# Swapping side chains on a minibinder against a LexA DNA-binding domain-containing protein

The target is a LexA repressor DNA-binding domain-containing protein from a Thermoplasmatales archaeon.

Target sequence: MALSSRYHLSHNIRQTSLIAFGEEFPHLGKRQYEVLKCIRDLNHHGIYPTDREIAKYLGYADPNRVRPRRHELMQYGLITEAGKKICPVSGRLAITWKISSRILDKIDMILKMREEVRE

Starting 88-residue minibinder: MNLEGLSPSEQKEVLEEEIEKRINRMLVRMTRRMLKKRRHLFTDEEFKILNNPLDIAEEKIDKEPPDDVVVYLKKIFKAIQRIIRARQ

Structure prediction before any mutation:
């Protein structure tokens, strides 16, 4: 009970992921950076995207190209639910995503470092 | 990471701080990789000098507030970035 008390949906998933990774996260892959940057850029303009909006922005017809990467980023605690909206792509209610506000500067640094390491 | 006996808000704070520490470890690792990929731009002395502050930052991760560690990491990263861009 104390281990998993009321902190159960995405936070319990993050705790489980943190335990499984030991003391550090694995290296983020190209597709994870792609999704992370998309969310950060849209958030900078006050837009909190659904999975389908992320897919559309990135040029993917199928949001299933995005959802596993988005799920991984959520498990790491790098993004979180911003809320829900009627998705302009699907016309249906869908979860929206944001960079966790507490780590915004660190995310900006991660993205800058990724660009510097690319060759 | 020990959550026993903590309120929900305390548990959230512990988890968020752990995430921040792990991000700082990732930032150290990425900075070391940036140096290693550009090893040819640095003398042996310069490489040692630039890795030393990263060793210090890594030691600080569990001892100091995560936000203070990231400020230190930003300074290291910016210094390395300036050198790489000047020598590329």
């Amino acid at each position: 009970m104390a281990l998993s008390s009321r902190y159960h949906l995405s936070h319990n998933i993050r705790q489980t992921s943190l335990i499984a990774f030991g003391e550090e996260f694995p290296h983020l892959g190209k597709r994870q950076y792609e999704v992370l940057k998309c969310i950060r850029d849209l958030n900078h303009h006050g837009i909190y995207p659904t999975d389908r909006e992320i897919a559309k922005y990135l040029g993917y017809a199928d949001p299933n190209r995005v959802r596993p990467r988005r799920h991984e980023l959520m498990q790491y605690g790098l993004i979180t639910e911003a809320g829900k909206k009627i998705c302009p792509v699907s016309g249906r209610l869908a979860i929206t995503w944001k960079i966790s506000s507490r780590i915004l500067d660190k995310i900006d640094m991660i993205l800058k470092m990724r660009e510097e390491v690319r060759e | 990471m020990n959550l026993e006996g903590l309120s929900p808000s305390e548990q959230k704070e512990v988890l968020e701080e752990e995430i921040e520490k792990r991000i700082n470890r990732m930032l150290v690792r990425m900075t070391r990789r940036m140096l290693k990929k550009r090893r040819h731009l640095f003398t042996d002395e310069e490489f040692k000098i630039l890795n030393n502050p990263l060793d210090i930052a890594e030691e600080k991760i569990d001892k100091e507030p995560p936000d203070d560690v990231v400020v230190y990491l930003k300074k290291i990263f910016k210094a390395i970035q300036r050198i790489i861009r000047a020598r590329q």

The binder's first and third helices lay against the target's C-terminal helical region and nearby loops. There the target offered nonpolar side chains, including Phe25, Leu78, Ile103, Met109, Ile110 and Met113, bordered by the charges of Arg102, Lys106 and Glu116. All structures and binding effects were computed rather than measured. Each mutant was made from, and compared with, the best binder design so far.

## Threonine in place of Glu16, aspartate in place of Glu20, tyrosine in place of Arg22

This mutant was predicted to bind far worse and could not be placed reliably. Both glutamates had formed salt bridges with target Arg102, while Arg22 had hydrogen-bonded to a target loop's backbone. Changing all three probably weakened two polar anchors at once.

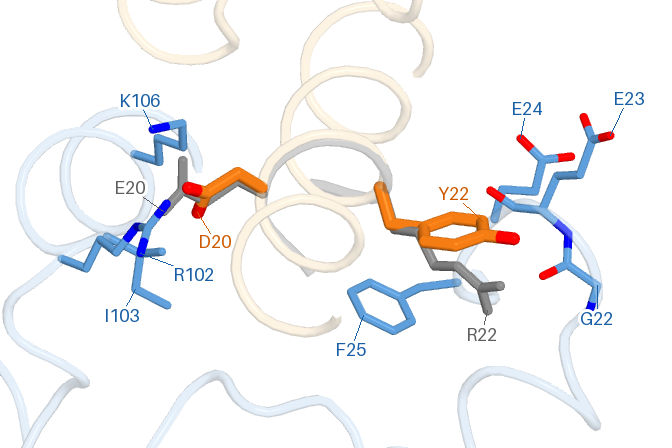
Tyr22 and Asp20 overlaid on the earlier pose near target Phe25 and Arg102, with old side chains gray, new ones orange and target residues blue. Here and below, any dashes link polar atoms that lie close in one sampled model; the text follows the consensus of the predictions, so the two can differ.

## Tyrosine in place of Leu15, valine in place of Arg25, aspartate in place of Gln88

A large predicted loss followed, with no dependable binding position. Leu15 had rested against target Tyr7 and Gln15, and Arg25 had hydrogen-bonded to the backbone of target Glu23, which valine's side chain cannot do. Gln88 had lacked any lasting contact.

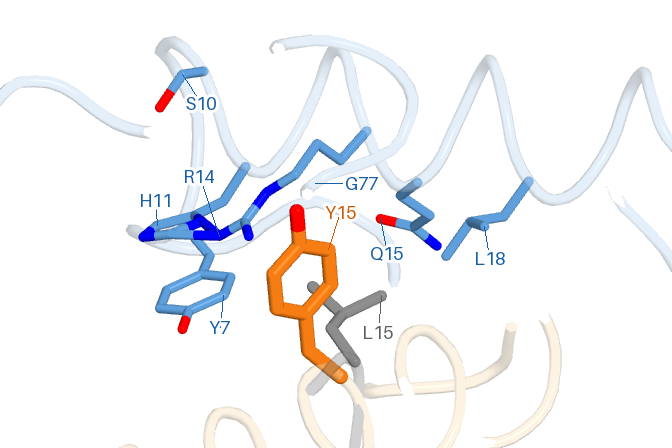
Tyr15 overlaid on the earlier pose near target Tyr7 and Gln15.

## Isoleucine in place of Pro8, tryptophan in place of Glu16, phenylalanine in place of Ile19

Predicted binding was reduced. Trp16 still touched target Arg102 but could not form a salt bridge. Phe19 reached target Phe25, Tyr76 and Ile103, while Ile23 lost target Leu78, suggesting that the ring disturbed neighboring packing. Position 8 stayed clear of the target.

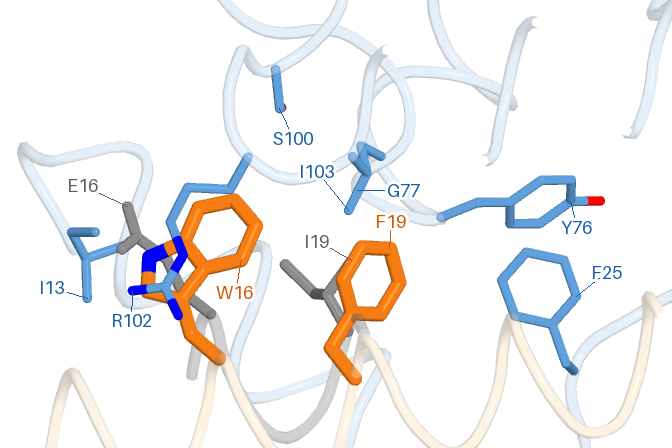
Phe19 and Trp16 with target Phe25, Tyr76, Arg102 and Ile103.

## Tryptophan in place of Arg38, glutamine in place of Tyr72, tyrosine in place of Phe77

This mutant was a better predicted binder, and all three swaps were carried forward. Tyr77, on the third helix, kept a ring against target Met109 and Met113 and added a hydrogen bond to target Glu116, a plausible source of the gain. Trp38 gave up a salt bridge with target Glu119, but neighboring Lys37 gained backbone hydrogen bonds. Position 72 made no lasting contact.

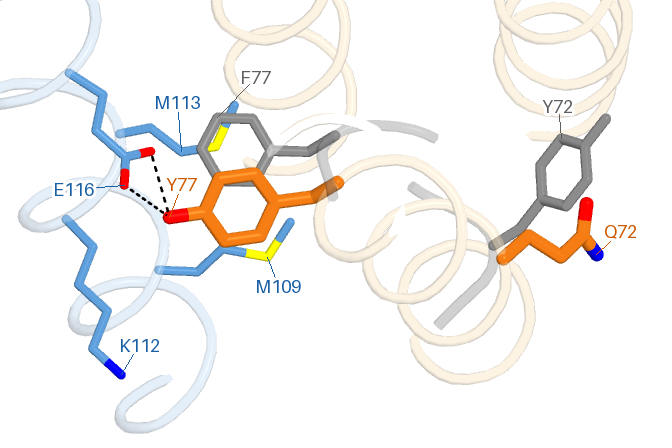
Tyr77 and Gln72, shown with target Met109, Met113 and Glu116.

## Phenylalanine in place of Leu15, tyrosine in place of Arg22, arginine in place of Leu27

These swaps were expected to hurt badly, and the complex became uncertain. Leu27 had covered target Met109 and Ile110, an unwelcoming surface for a charge. Arg22's backbone hydrogen bonds and Leu15's contact with target Ile13 were also at stake.

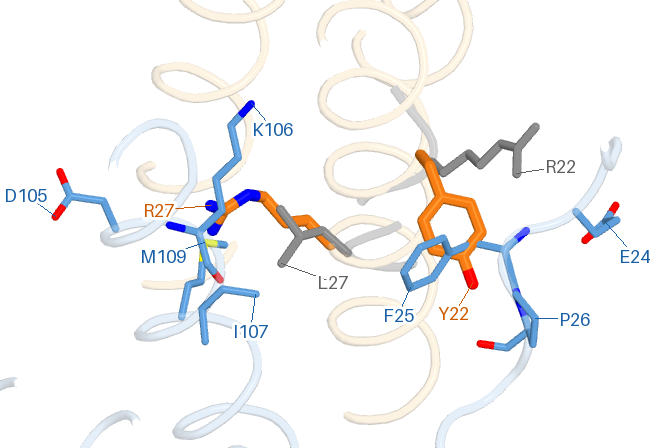
Tyr22 and Arg27 overlaid on the earlier pose near target Phe25 and Met109.

## Threonine in place of Gln11, lysine in place of Arg29, isoleucine in place of Leu73

Predicted binding was essentially unchanged, and the swaps were not kept. Lys29 preserved the positive charge and the salt bridge with target Glu24, while Gln11 and Leu73 had only grazed the target.

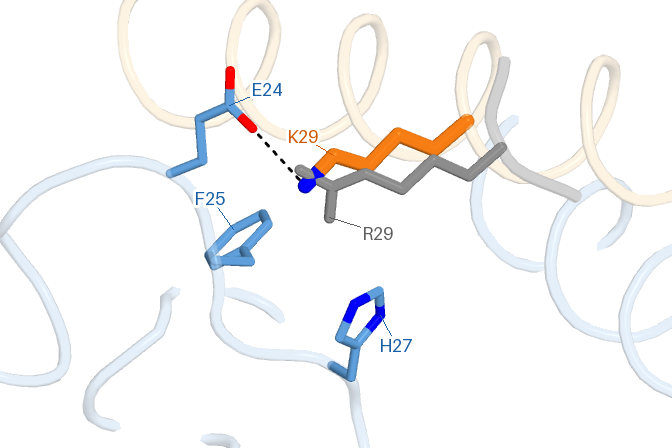
Lys29 with target Glu24 and His27.

## Arginine in place of Glu18, lysine in place of Arg22, glutamine in place of Leu73

The result was a predicted loss. Lys22 stayed against target Phe25 but lost arginine's hydrogen bonds to the backbone of target Ile19, Ala20 and Gly22. With the other two positions marginal, this suggested that arginine's multiple hydrogen-bond donors mattered beyond its charge.

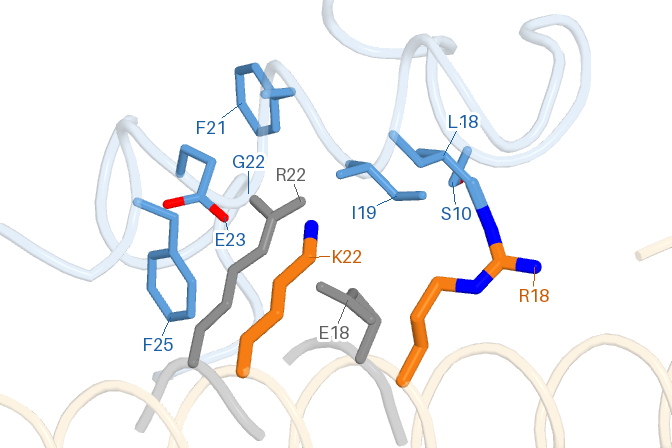
Lys22 and Arg18 near target Ile19, Gly22 and Phe25.

## Asparagine in place of Glu17, arginine in place of Glu20, alanine in place of Ile23

Predicted binding fell sharply, leaving no trustworthy pose. Glu20 had paired with target Arg102 and Lys106, which would probably repel arginine. Alanine removed most of the side chain that had met target Leu78 and Ile103. Glu17 had been peripheral.

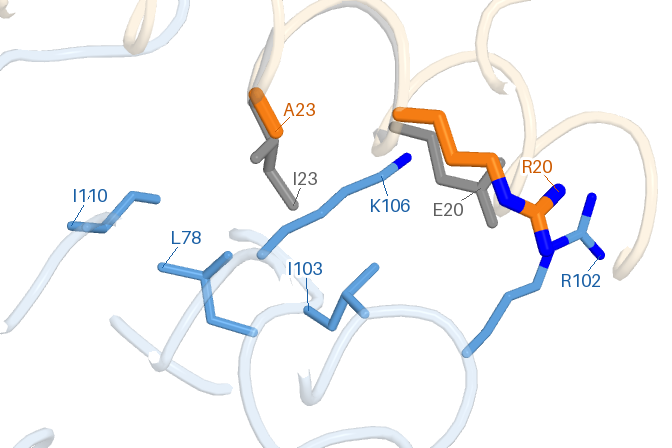
Ala23 and Arg20 overlaid on the earlier pose near target Leu78, Arg102 and Lys106.

## Methionine in place of Ile23, proline in place of Arg25, lysine in place of Arg85

This was a much poorer predicted binder, with an unsettled position on the target. Both arginines had made only faint contact, but proline lacks a backbone NH and may have disrupted the first helix. Methionine's fit therefore could not be judged.

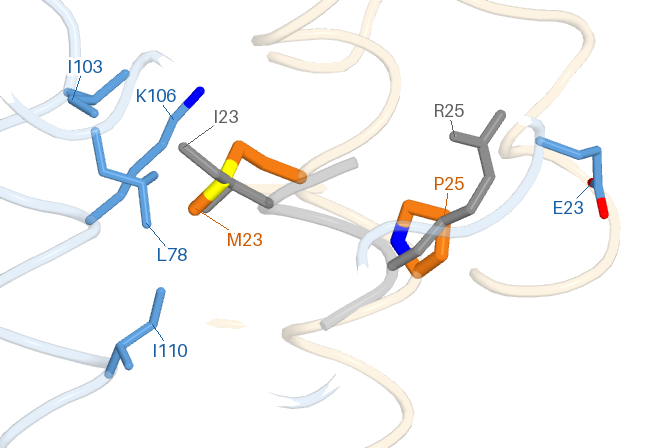
Met23 and Pro25 overlaid on the earlier pose near target Glu23, Leu78 and Ile103.

## Alanine in place of Glu20, valine in place of Ile23, glutamate in place of Gln81

The predicted loss was large, and no reliable complex emerged. Alanine could not keep Glu20's salt bridges, and valine shortened a packing side chain. Gln81 had hydrogen-bonded to target Glu116, where glutamate would presumably meet repulsion.

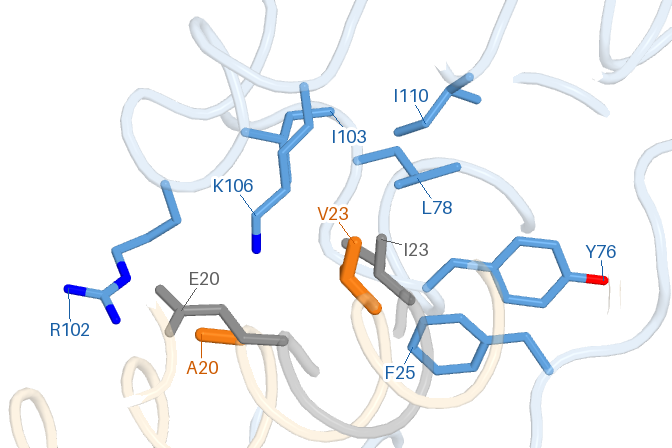
Val23 and Ala20 with target Leu78, Arg102, Ile103 and Lys106.

## Methionine in place of Gln11, alanine in place of Leu27, tyrosine in place of Arg33

Binding was predicted to be far worse, with the placement in doubt. Alanine probably left target Met109 and Ile110 poorly covered, although Arg33's contact with target Val117 may also have suffered. Gln11 had scarcely touched the target.

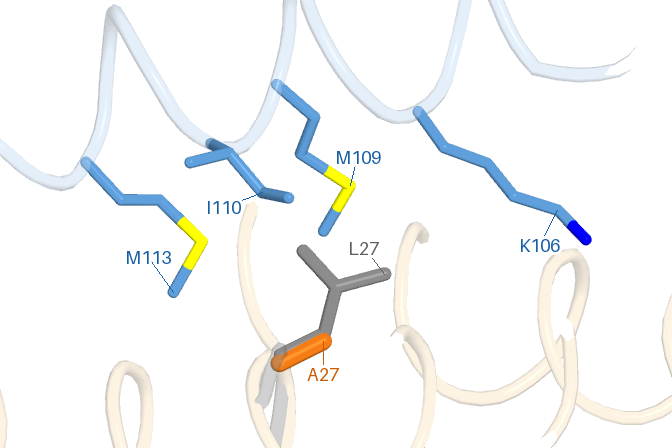
Ala27 overlaid on the earlier pose near target Met109 and Ile110.

## Leucine in place of Ile23, glutamine in place of Arg33, phenylalanine in place of Val70

Predicted binding was improved, and this mutant became the best design so far. Leu23 retained target Leu78, Ile103 and Lys106 and also reached Phe25, Ile107 and Ile110. Branching farther from the backbone than isoleucine, it apparently suited this hydrophobic patch. Phe70 extended valine's contact with target Lys106 to Asp105 and Met109, while Gln33 stayed against target Val117. Either packing change could explain the gain.

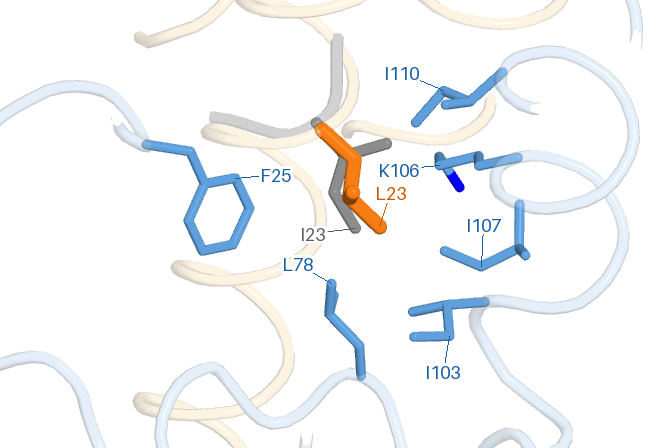
Leu23 among target Phe25, Leu78, Ile103, Ile107 and Ile110.

## Aspartate in place of Glu20, glutamate in place of Arg22, glutamate in place of Arg29

These swaps were expected to hurt. The shorter Asp20 kept its salt bridges to target Arg102 and Lys106 but no longer packed against them. Glu22 lost the hydrogen bond to target Glu23's backbone, and Glu29 still touched target His27. Two new acids beside an already acidic loop were probably unfavorable too.

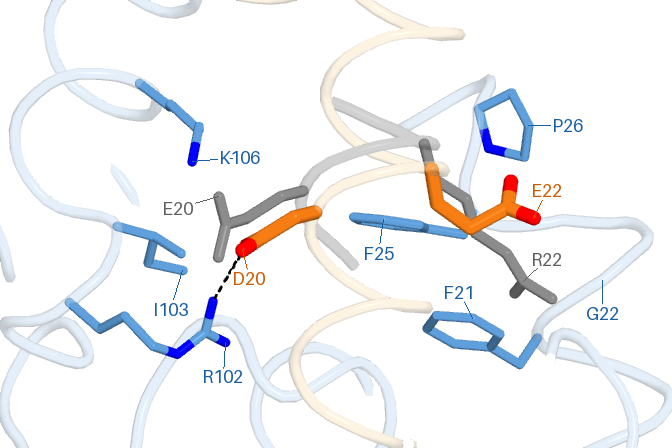
Glu22 and Asp20 with target Phe25, Arg102 and Lys106.

## Valine in place of Leu23, leucine in place of Lys74, glutamate in place of Gln81

Predicted binding was greatly reduced, and the binder shifted. Val23 reached only target Ile103 and Lys106, while Glu81 lay near the like charge of target Glu116. Leu74's new contact with target Met113 evidently did not compensate.

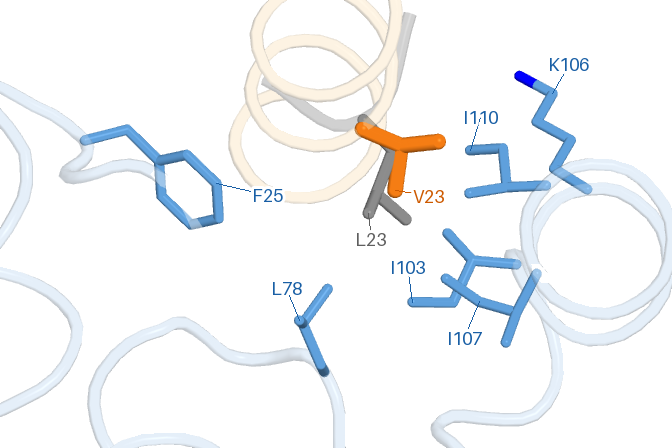
Val23 with target Phe25, Ile103, Lys106 and Ile110.

## Glutamine in place of Glu16, tyrosine in place of Leu23, glutamine in place of Asn24

Predicted binding was about the same, and the mutant was set aside. The binder, however, took a different pose: Tyr23 met target Cys38, Asp41, Leu42 and Tyr57, Gln16 hydrogen-bonded to target Lys37 and Asp41, and Gln24 made no lasting contact. The tie was thus no evidence that tyrosine fitted the original patch.

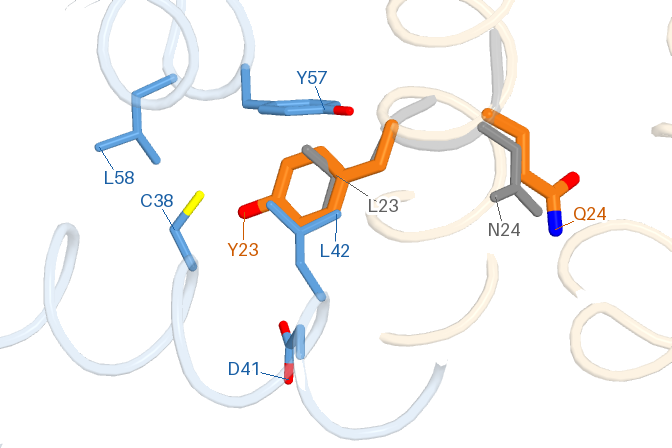
Tyr23 and Gln24 near target Cys38, Leu42 and Tyr57, with the old binder overlaid on the new pose.

## Tyrosine in place of Leu27, methionine in place of Thr31, tryptophan in place of Asp67

The mutant was predicted to bind worse. Tyr27 added packing against target Lys106 and Met113 and a backbone hydrogen bond, while position 31 remained marginal. Trp67 merely brushed target Lys106, and the loss of aspartate's salt bridge there may have outweighed the new contacts.

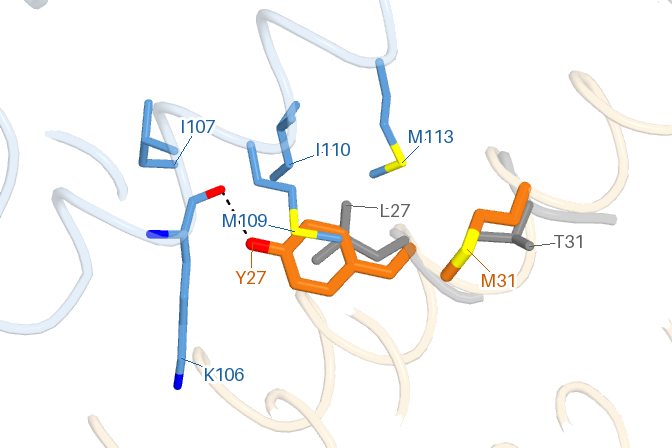
Tyr27 and Met31 with target Lys106, Met109, Ile110 and Met113.

## Glycine in place of Leu23, asparagine in place of Gln33, phenylalanine in place of Tyr77

A predicted loss resulted. Gly23 left the hydrophobic patch almost empty, Asn33 lost target Val117, and Phe77 lacked the hydroxyl that had bonded to target Glu116. The contacts did not clearly explain why this mutant suffered less than those carrying valine at position 23.

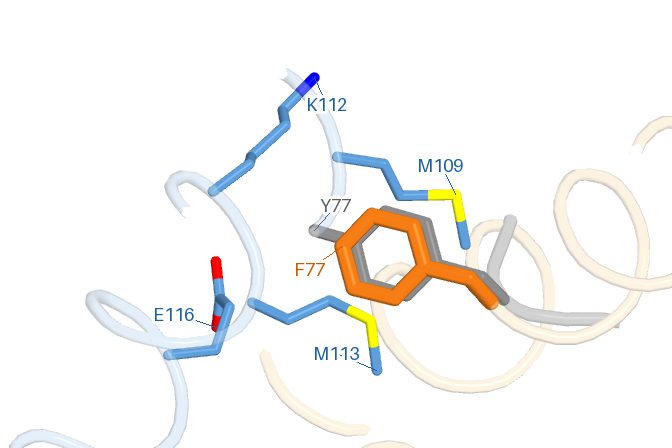
Phe77 with target Met109, Met113 and Glu116.

## Phenylalanine in place of Met1, lysine in place of Glu4, alanine in place of Glu13

Predicted binding held steady, and the swaps were not adopted. Phe1 extended methionine's contact with target Leu18 to Gln15 and Ile19, while position 4 stayed free. Ala13 lost a salt bridge with target Arg102, which was either dispensable or offset by the extra packing.

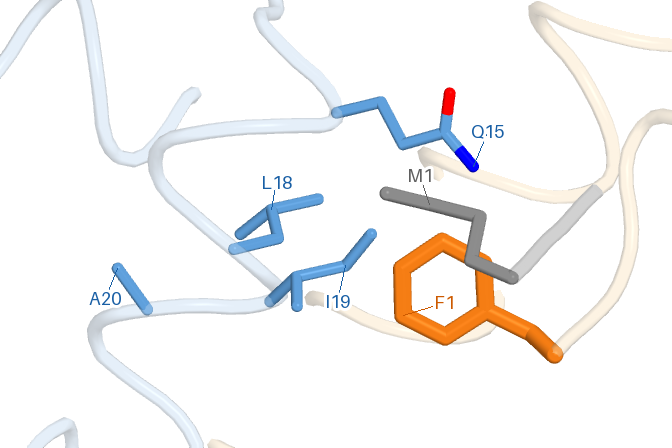
Phe1 with target Gln15, Leu18 and Ile19.

## The final design and what the target favors

The best design overall carried Leu23, Gln33, Trp38, Phe70, Gln72 and Tyr77, and was predicted to bind far better than the start, with a confidently modelled interface.

Final sequence: MNLEGLSPSEQKEVLEEEIEKRLNRMLVRMTRQMLKKWRHLFTDEEFKILNNPLDIAEEKIDKEPPDDVFVQLKKIYKAIQRIIRARQ

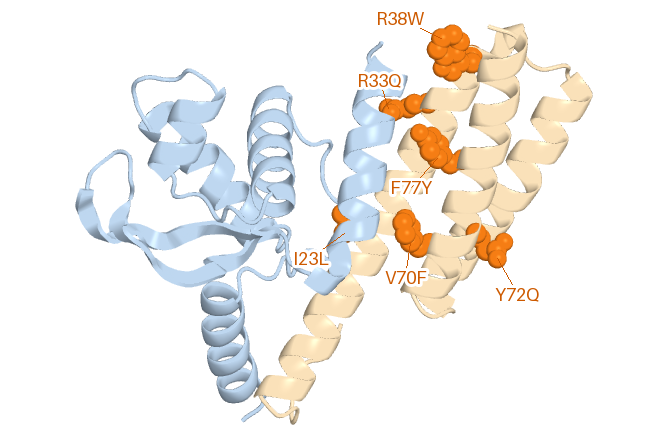
The final complex, with the target pale blue, the binder pale orange and the changed side chains as orange spheres.

Because swaps came in threes, preferences at single positions remain inferences. The predictions favor a hydrophobic center: binder Leu23 among target Phe25, Leu78, Ile103 and Ile110, Leu27 over target Met109 and Ile110, and Met26 and Met30 alongside. On the third helix they favor aromatic rings at positions 70 and 77, the latter with a hydroxyl for target Glu116.

Around that center, they favor glutamates at 16 and 20 and aspartate at 67, facing target Arg102 and Lys106. Arginine at 22 suits the target's loop backbone, and neutral glutamine at 81 suits target Glu116. They disfavor small side chains at 23 or 27, positive charge at 20 or 27, negative charge at 22 or 81, and proline in the middle of the first helix.